Nanobody design against a VOC domain-containing protein

The site on this VOC domain-containing protein poses a mixed chemical problem. Positively charged helical side chains lie beside a loop that offers small hydrophobic groups and exposed backbone, so a binder has to accommodate charge, shape and hydrogen bonding together. Structures and changes in binding all come from a computer model that rates predicted interfaces, and none is measured.

Target sequence: MNLNQITLPVSDLKKAIRFYQQLGFILIVDSPHYARFECPDGQATFSLSYETAAYNNGAVIYFEHEKLDEWVAVLKEKGVVFDQDPTDQTYLWREAILHDPSGNKIKLYWAGDNRRFPPWRVNKANP

Starting nanobody (VHH, 125 residues): QVQLVESGGGSVQAGGSLRLSCAASGQISDNFLMGWFRQAPGKEREGVAALRFIGGSTYYADSVKGRFTVSLDNAKNTVYLQMNSLKPEDTALYYCAASENSYGLWNSEDWYDYWGQGTQVTVSA

The predicted pose of the binder on its target:
């Protein structure tokens, strides 16, 4: 099994589309209440679904980039607002934090081998 | 619900400095994003700089990086734009703008809910 698609609720689809295009994602489906994006790297996709009611999304979406600091600097120049600049975490990830226009929390990060094989990995089970 | 009043514009020779002020009054919250925009004659209005109230993060257009500095006086709800090493191409009507939601794009007019009336900056050669 593989996790390769998520849907984010948005309150203003047009603004959300502009925002994710500024992050560098590629719009591949555009409908009145739904959009789908592909990432420039890899095969994962994500979607935006229009919601009319107030919606509190507790999930955090992560996007990886090996050159995190350079990527964040470019995005700031393009106009993207950040809550936290790239910062090293005690769990050996480097992360920046932002929110999309609908309040969905996003982390831009790099973890390298520590994503799957941190020093405290509890199991090496292989499918 | 929010009023913005700009001040500090004027005329200066190239290489000079000016400091713009934007005083915010009304229902101000910690989530404000305040920005400076400018419009030169015959051109579209463009984002110059912005500041988030929470955390004090600042943003600058490439054309002004290293020359302009945005800052906040929390006690007065006033944002300043310090403009150094001014060039004739900085001549424009400068607007203060504010957004109740600091998420998104700091340099897009659509993200800002409140606007000042503008203050003129003229830089002579």
């Amino acid at each position: 099994m593989n996790l390769n698609q998520i849907t984010l609720p948005v309150s203003d689809l047009k603004k959300a589309i502009r925002f994710y295009q500024q992050l560098g994602f590629i719009l591949i489906v555009d409908s009145p209440h739904y959009a789908r994006f592909e990432c420039p790297d890899g095969q994962a996709t994500f979607s935006l679904s229009y919601e009319t009611a107030a919606y509190n999304n507790g999930a955090v979406i992560y996007f990886e980039h090996e050159k995190l600091d350079e990527w964040v600097a470019v995005l700031k120049e393009k106009g993207v607002v950040f809550d936290q600049d790239p910062t090293d975490q005690t769990y050996l990830w480097r992360e920046a934090i932002l929110h999309d226009p609908s309040g969905n929390k996003i982390k831009l990060y790099w973890a390298g081998d520590n994503r799957r094989f941190p020093p405290w990995r509890v199991n090496k089970a292989n499918p | 619900q929010v009023q913005l009043v700009e001040s500090g514009g004027g005329s200066v020779q190239a290489g000079g400095s000016l400091r713009l002020s934007c005083a915010a009054s009304g229902q101000i919250s910690d989530n404000f994003l305040m920005g400076w925009f400018r419009q030169a004659p015959g051109k579209e209005r463009e984002g110059v700089a912005a500041l988030r109230f929470i955390g004090g993060s600042t943003y600058y257009a490439d054309s002004v990086k290293g020359r302009f500095t945005v800052s906040l006086d929390n006690a007065k709800n006033t944002v300043y734009l310090q403009m150094n090493s001014l060039k004739p191409e900085d001549t424009a009507l400068y607007y203060c703008a504010a957004s109740e939601n600091s998420y998104g794009l700091w340099n897009s007019e659509d993200w800002y809910d409140y606007w000042g009336q503008g203050t003129q900056v003229t830089v002579s050669a």

Numbering is sequential along each chain and follows no antibody scheme. Every substitution is in the binder, and each trial is made on and compared with the working design, the best so far.

Trial 1. S102→L with G104→Y, both in CDR3, scores far below the starting design. Binder S102 only grazes target V81, while G104 forms a backbone hydrogen bond with it. The variant has no reliable predicted pose. Added bulk may block this close approach, but neither substitution can be singled out.

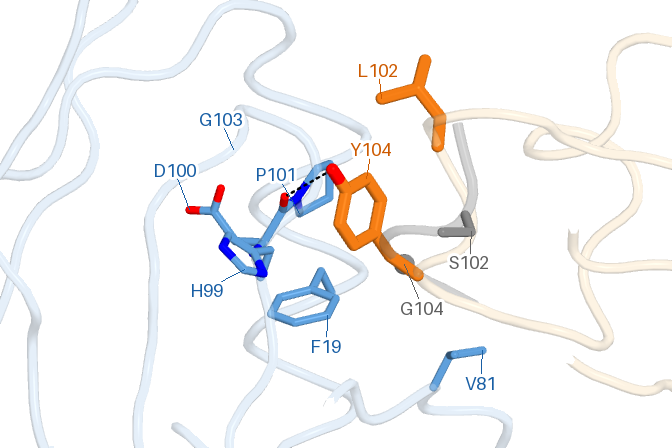
G104→Y and S102→L near target V81, H99 and P101, with old side chains gray, new ones orange and target residues blue. These views use one predicted model apiece and draw its polar contacts as dashes; the description keeps to bonds found in a majority of the models.

Trial 2. S57→I in CDR2 with W106→L in CDR3 comes out far behind in the prediction. Binder S57 hardly reaches target F82, whereas W106 rests against target G79 and hydrogen-bonds to the backbone of K76 and G79. The model cannot place the variant confidently. Losing the indole is a plausible cause, though I57 may contribute.

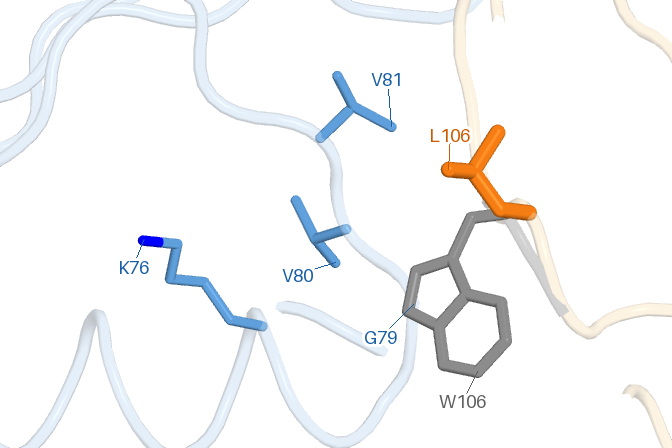
W106→L beside target K76, G79, V80 and V81.

Trial 3. W111→F in CDR3 is predicted to bind better and enters the working design. Tryptophan lies against target K15, R18 and P101, and phenylalanine keeps K15 and P101. Binder L105 gains packing with target F19, and D110 with R18, while hydrogen bonds from binder Y59 and D110 disappear. The smaller ring may let its neighbours settle closer.

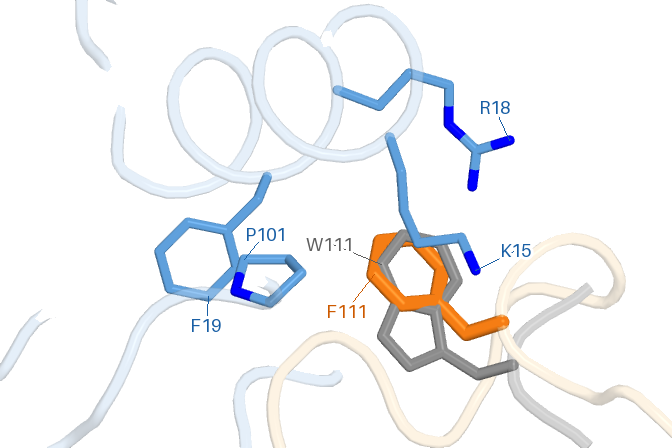
W111→F among target K15, R18, F19 and P101.

Trial 4. F32→Y in CDR1 with D110→E in CDR3 scores above the working design, and both are kept. Neither ring at 32 touches the target consistently. Glutamate retains the salt bridge to target R18, trading aspartate's packing there for a backbone hydrogen bond to K15. Binder L105 loses target F19, and N107 its bond to K78. The longer acid may suit this basic helix, but the credit cannot be divided.

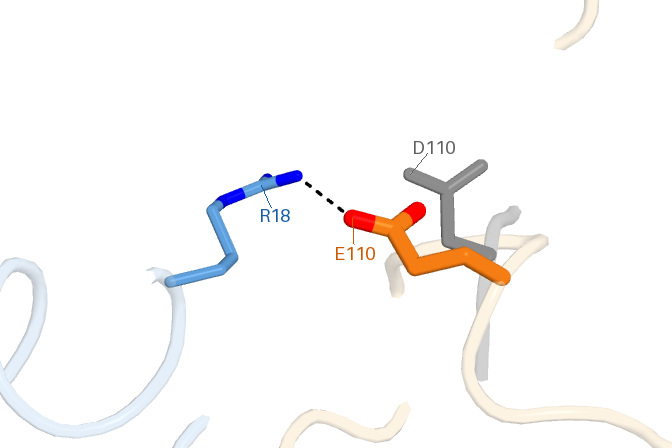
D110→E next to target R18.

Trial 5. Y59→A in CDR2 with Y103→V in CDR3 is predicted to bind much worse. Binder Y59 covers target V81, and binder Y103 lies against target H99 and G103. With both rings gone, no dependable pose emerges. Their broad surfaces probably help seat the nanobody, although their separate roles are unresolved here.

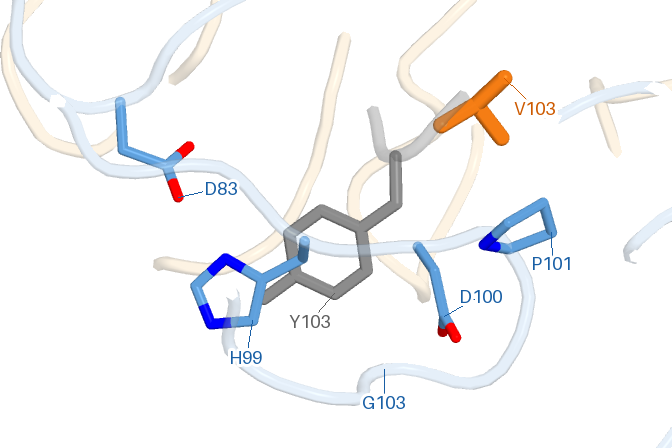
Y103→V near target H99, D100, P101 and G103.

Trial 6. Y59→T alone comes out behind in the prediction. Threonine makes no lasting contact where tyrosine meets target V81. Binder W106 now packs against that valine, but G104 loses its backbone bond to it. Threonine appears too short to stand in for the ring.

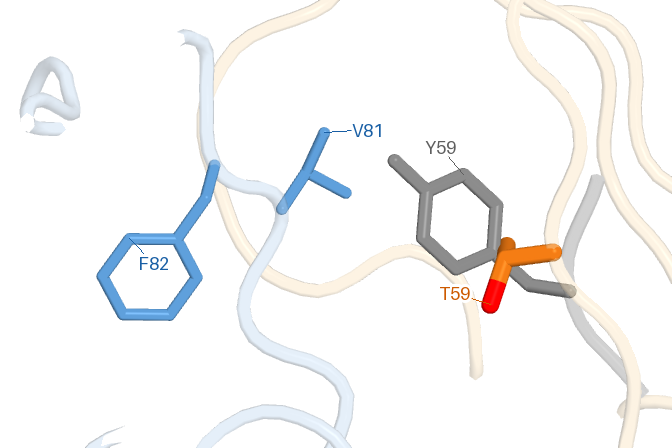
Y59→T beside target V81 and F82.

Trial 7. S108→A in CDR3 comes out ahead in the prediction and is carried forward. Serine hydrogen-bonds to target R18, which alanine only brushes, and binder N101 gains a hydrogen bond to the backbone of target P101. The serine bond seems dispensable, perhaps because binder E110 already pairs with that arginine.

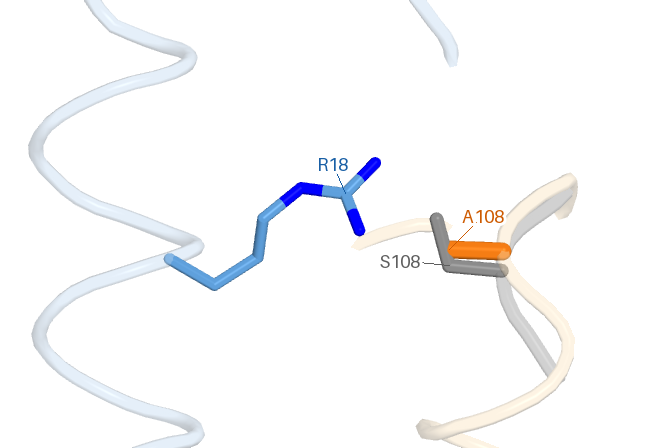
S108→A next to target R18.

Trial 8. W106→P scores far below the working design. Tryptophan both packs against target G79 and shares a backbone hydrogen bond with it, while the proline variant has no trustworthy pose. Proline removes the large ring and the backbone NH and restricts the loop, any of which could undo this pairing.

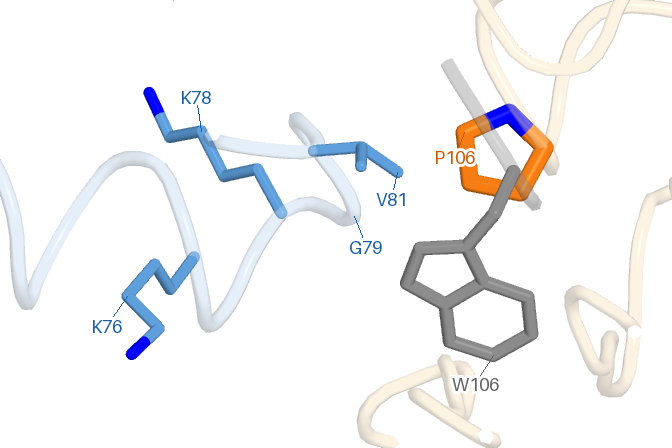
W106→P near target K76, K78, G79 and V81.

Trial 9. With G104→L, predicted binding is much worse. The backbone hydrogen bond to target V81 gives way to glancing contacts with F19, G79, V80 and V81, and new packing of binder L105 on F19 does not compensate. Glycine probably allows a closeness that a bulky side chain prevents, consistent with trial 1.

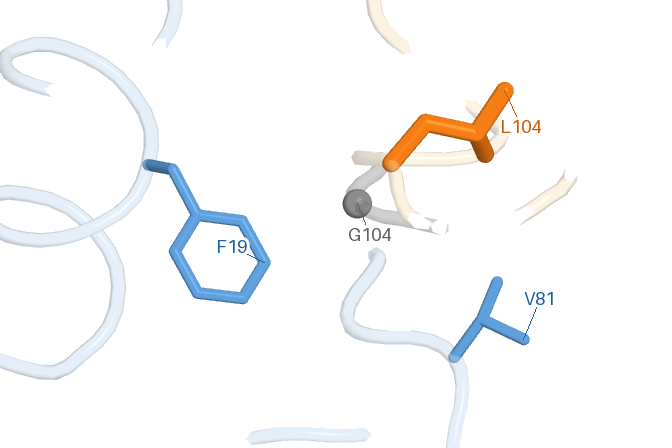
G104→L beside target F19 and V81.

Trial 10. N107→Y with A108→K, both in CDR3, falls far behind in the prediction. Tyrosine exchanges asparagine's bond to the target K78 backbone, present again in the working design, for a bond to Q22 and packing on G79. Lysine puts a positive charge near target R18. Binder E110 regains its bond to K15, but N101 loses its bond and F111 its packing on R18. Charge repulsion is a likely but unisolated cause.

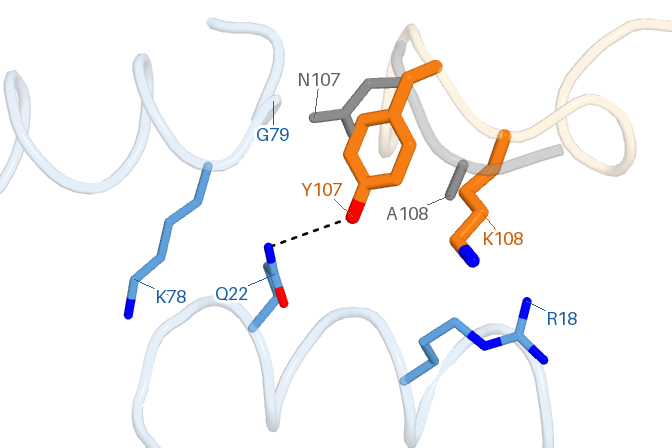
N107→Y and A108→K near target R18, Q22, K78 and G79.

Trial 11. L105→T in CDR3 is predicted to bind far worse. Leucine spans target R18, Q22 and V80, whereas threonine touches Q22, G79 and V80 and misses R18. The bond from binder N101 and the packing of F111 on R18 also go. A shorter, more polar side chain seems to fill the space between helix and loop poorly.

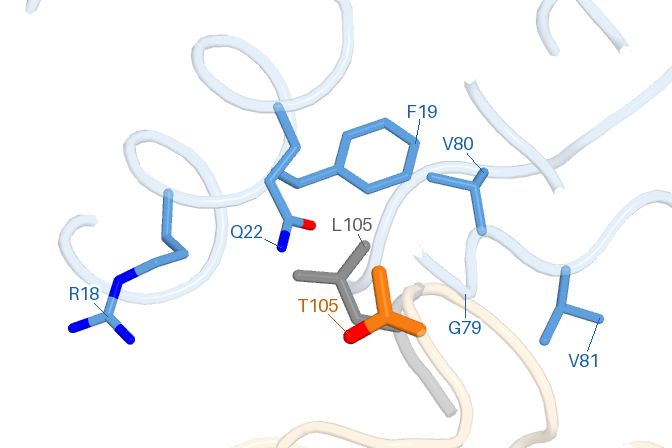
L105→T among target R18, Q22, G79 and V80.

Trial 12. L105→A also scores far below the working design. Alanine loses all three of leucine's partners and packs only against target G79. Gains elsewhere, including a salt bridge from binder D113 to target K15, do not make up the difference. Together with threonine, this suggests that position 105 needs leucine's hydrophobic reach.

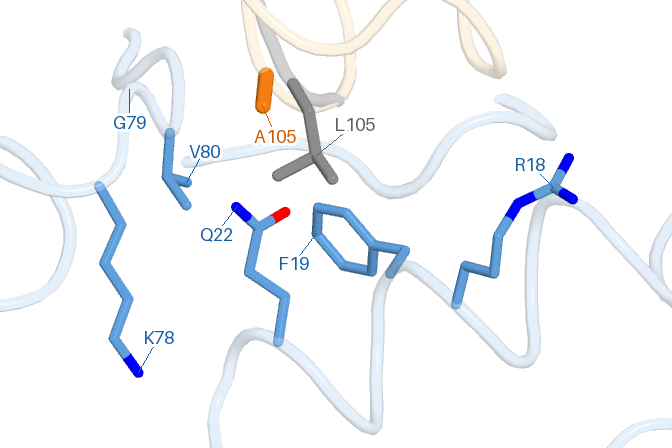
L105→A among target R18, Q22, G79 and V80.

Trial 13. Y59→D comes out far behind in the prediction. As with threonine, the contact with target V81 vanishes and binder W106 packs there instead. The drop is larger, perhaps because a carboxylate is poorly suited to a hydrophobic spot on a loop that also carries target D83.

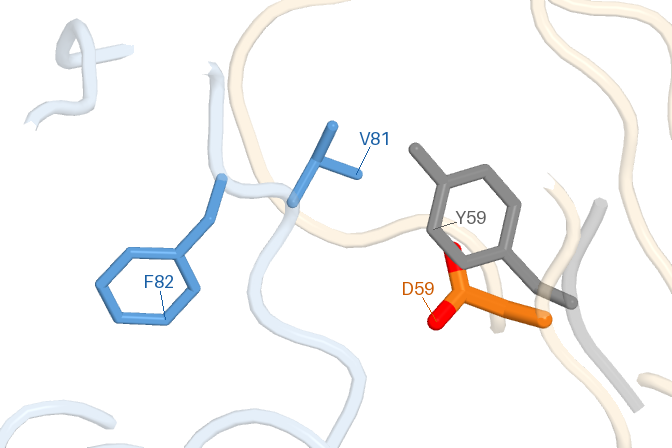
Y59→D beside target V81 and F82.

Trial 14. A108→S with F111→W, restoring both starting residues, scores far below the working design. Serine recovers its hydrogen bond to target R18. Tryptophan keeps target K15 and P101 but lacks phenylalanine's packing on R18, which binder L105 also loses and E110 gains. The result agrees with trials 3 and 7, and suggests that hydrophobic fit around this arginine outweighs an extra hydrogen bond.

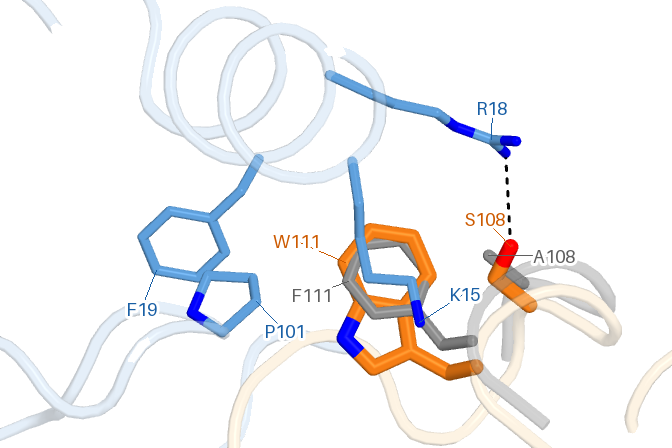
F111→W and A108→S near target K15, R18, F19 and P101.

Trial 15. N107→S is predicted to bind worse. Asparagine hydrogen-bonds to the backbone of target K78, while serine only skims K78 and G79. The hydroxyl probably falls short of a partner that the longer amide can reach.

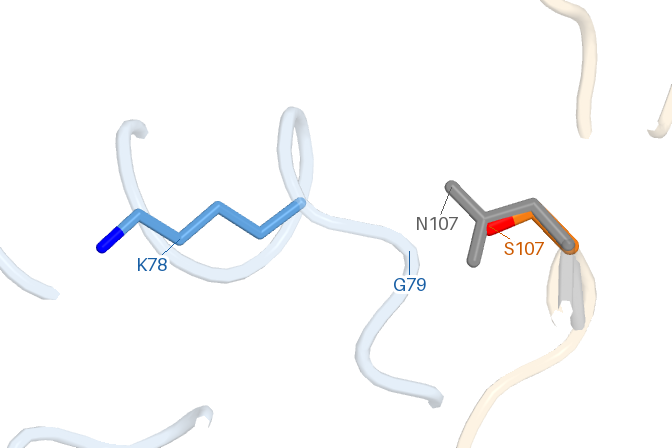
N107→S beside target K78 and G79.

Trial 16. Y103→K ends up far behind in the prediction. Lysine keeps contact with target H99 but loses target G103, and binder F111 loses R18. New backbone bonds from binder Y59 and W106 to the target, and packing of L105 on F19, do not rescue it. A flexible, charged chain presumably covers this patch less well than a flat ring.

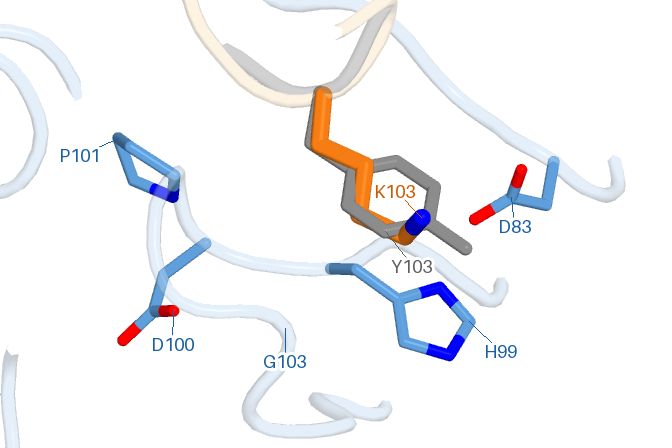
Y103→K near target H99, D100, P101 and G103.

The best design overall is the one from trial 7, carrying F32→Y, S108→A, D110→E and W111→F. It scores far above the start, and its interface is modelled with confidence.

Final sequence: QVQLVESGGGSVQAGGSLRLSCAASGQISDNYLMGWFRQAPGKEREGVAALRFIGGSTYYADSVKGRFTVSLDNAKNTVYLQMNSLKPEDTALYYCAASENSYGLWNAEEFYDYWGQGTQVTVSA

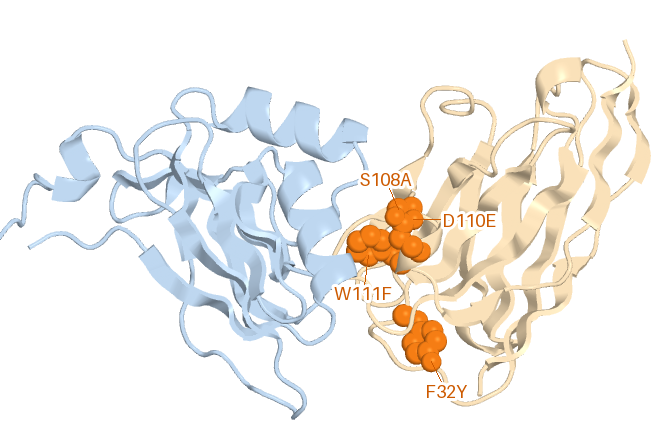
The final complex, with the target pale blue, the binder pale orange and side chains that differ from the start as orange spheres.

The predictions favor a binder whose CDR3 lies close along the target's K78–V81 stretch. That means glycine at binder 104, tryptophan at 106 and asparagine at 107, all bonding to target backbone. They favor leucine at 105 between helix and loop, and tyrosines at 59 and 103 over target V81 and H99 respectively. Binder R52 adds packing on V81, a bond to the F82 backbone and a salt bridge to D83, although no trial tests it. Around target K15 and R18, the preferred combination is alanine at 108, an acid at 110 and phenylalanine at 111.

The substitutions to avoid, by these predictions, are bulk at 104, proline at 106, shorter residues at 59, 105 or 107, lysine at 103, and probably positive charge beside target R18.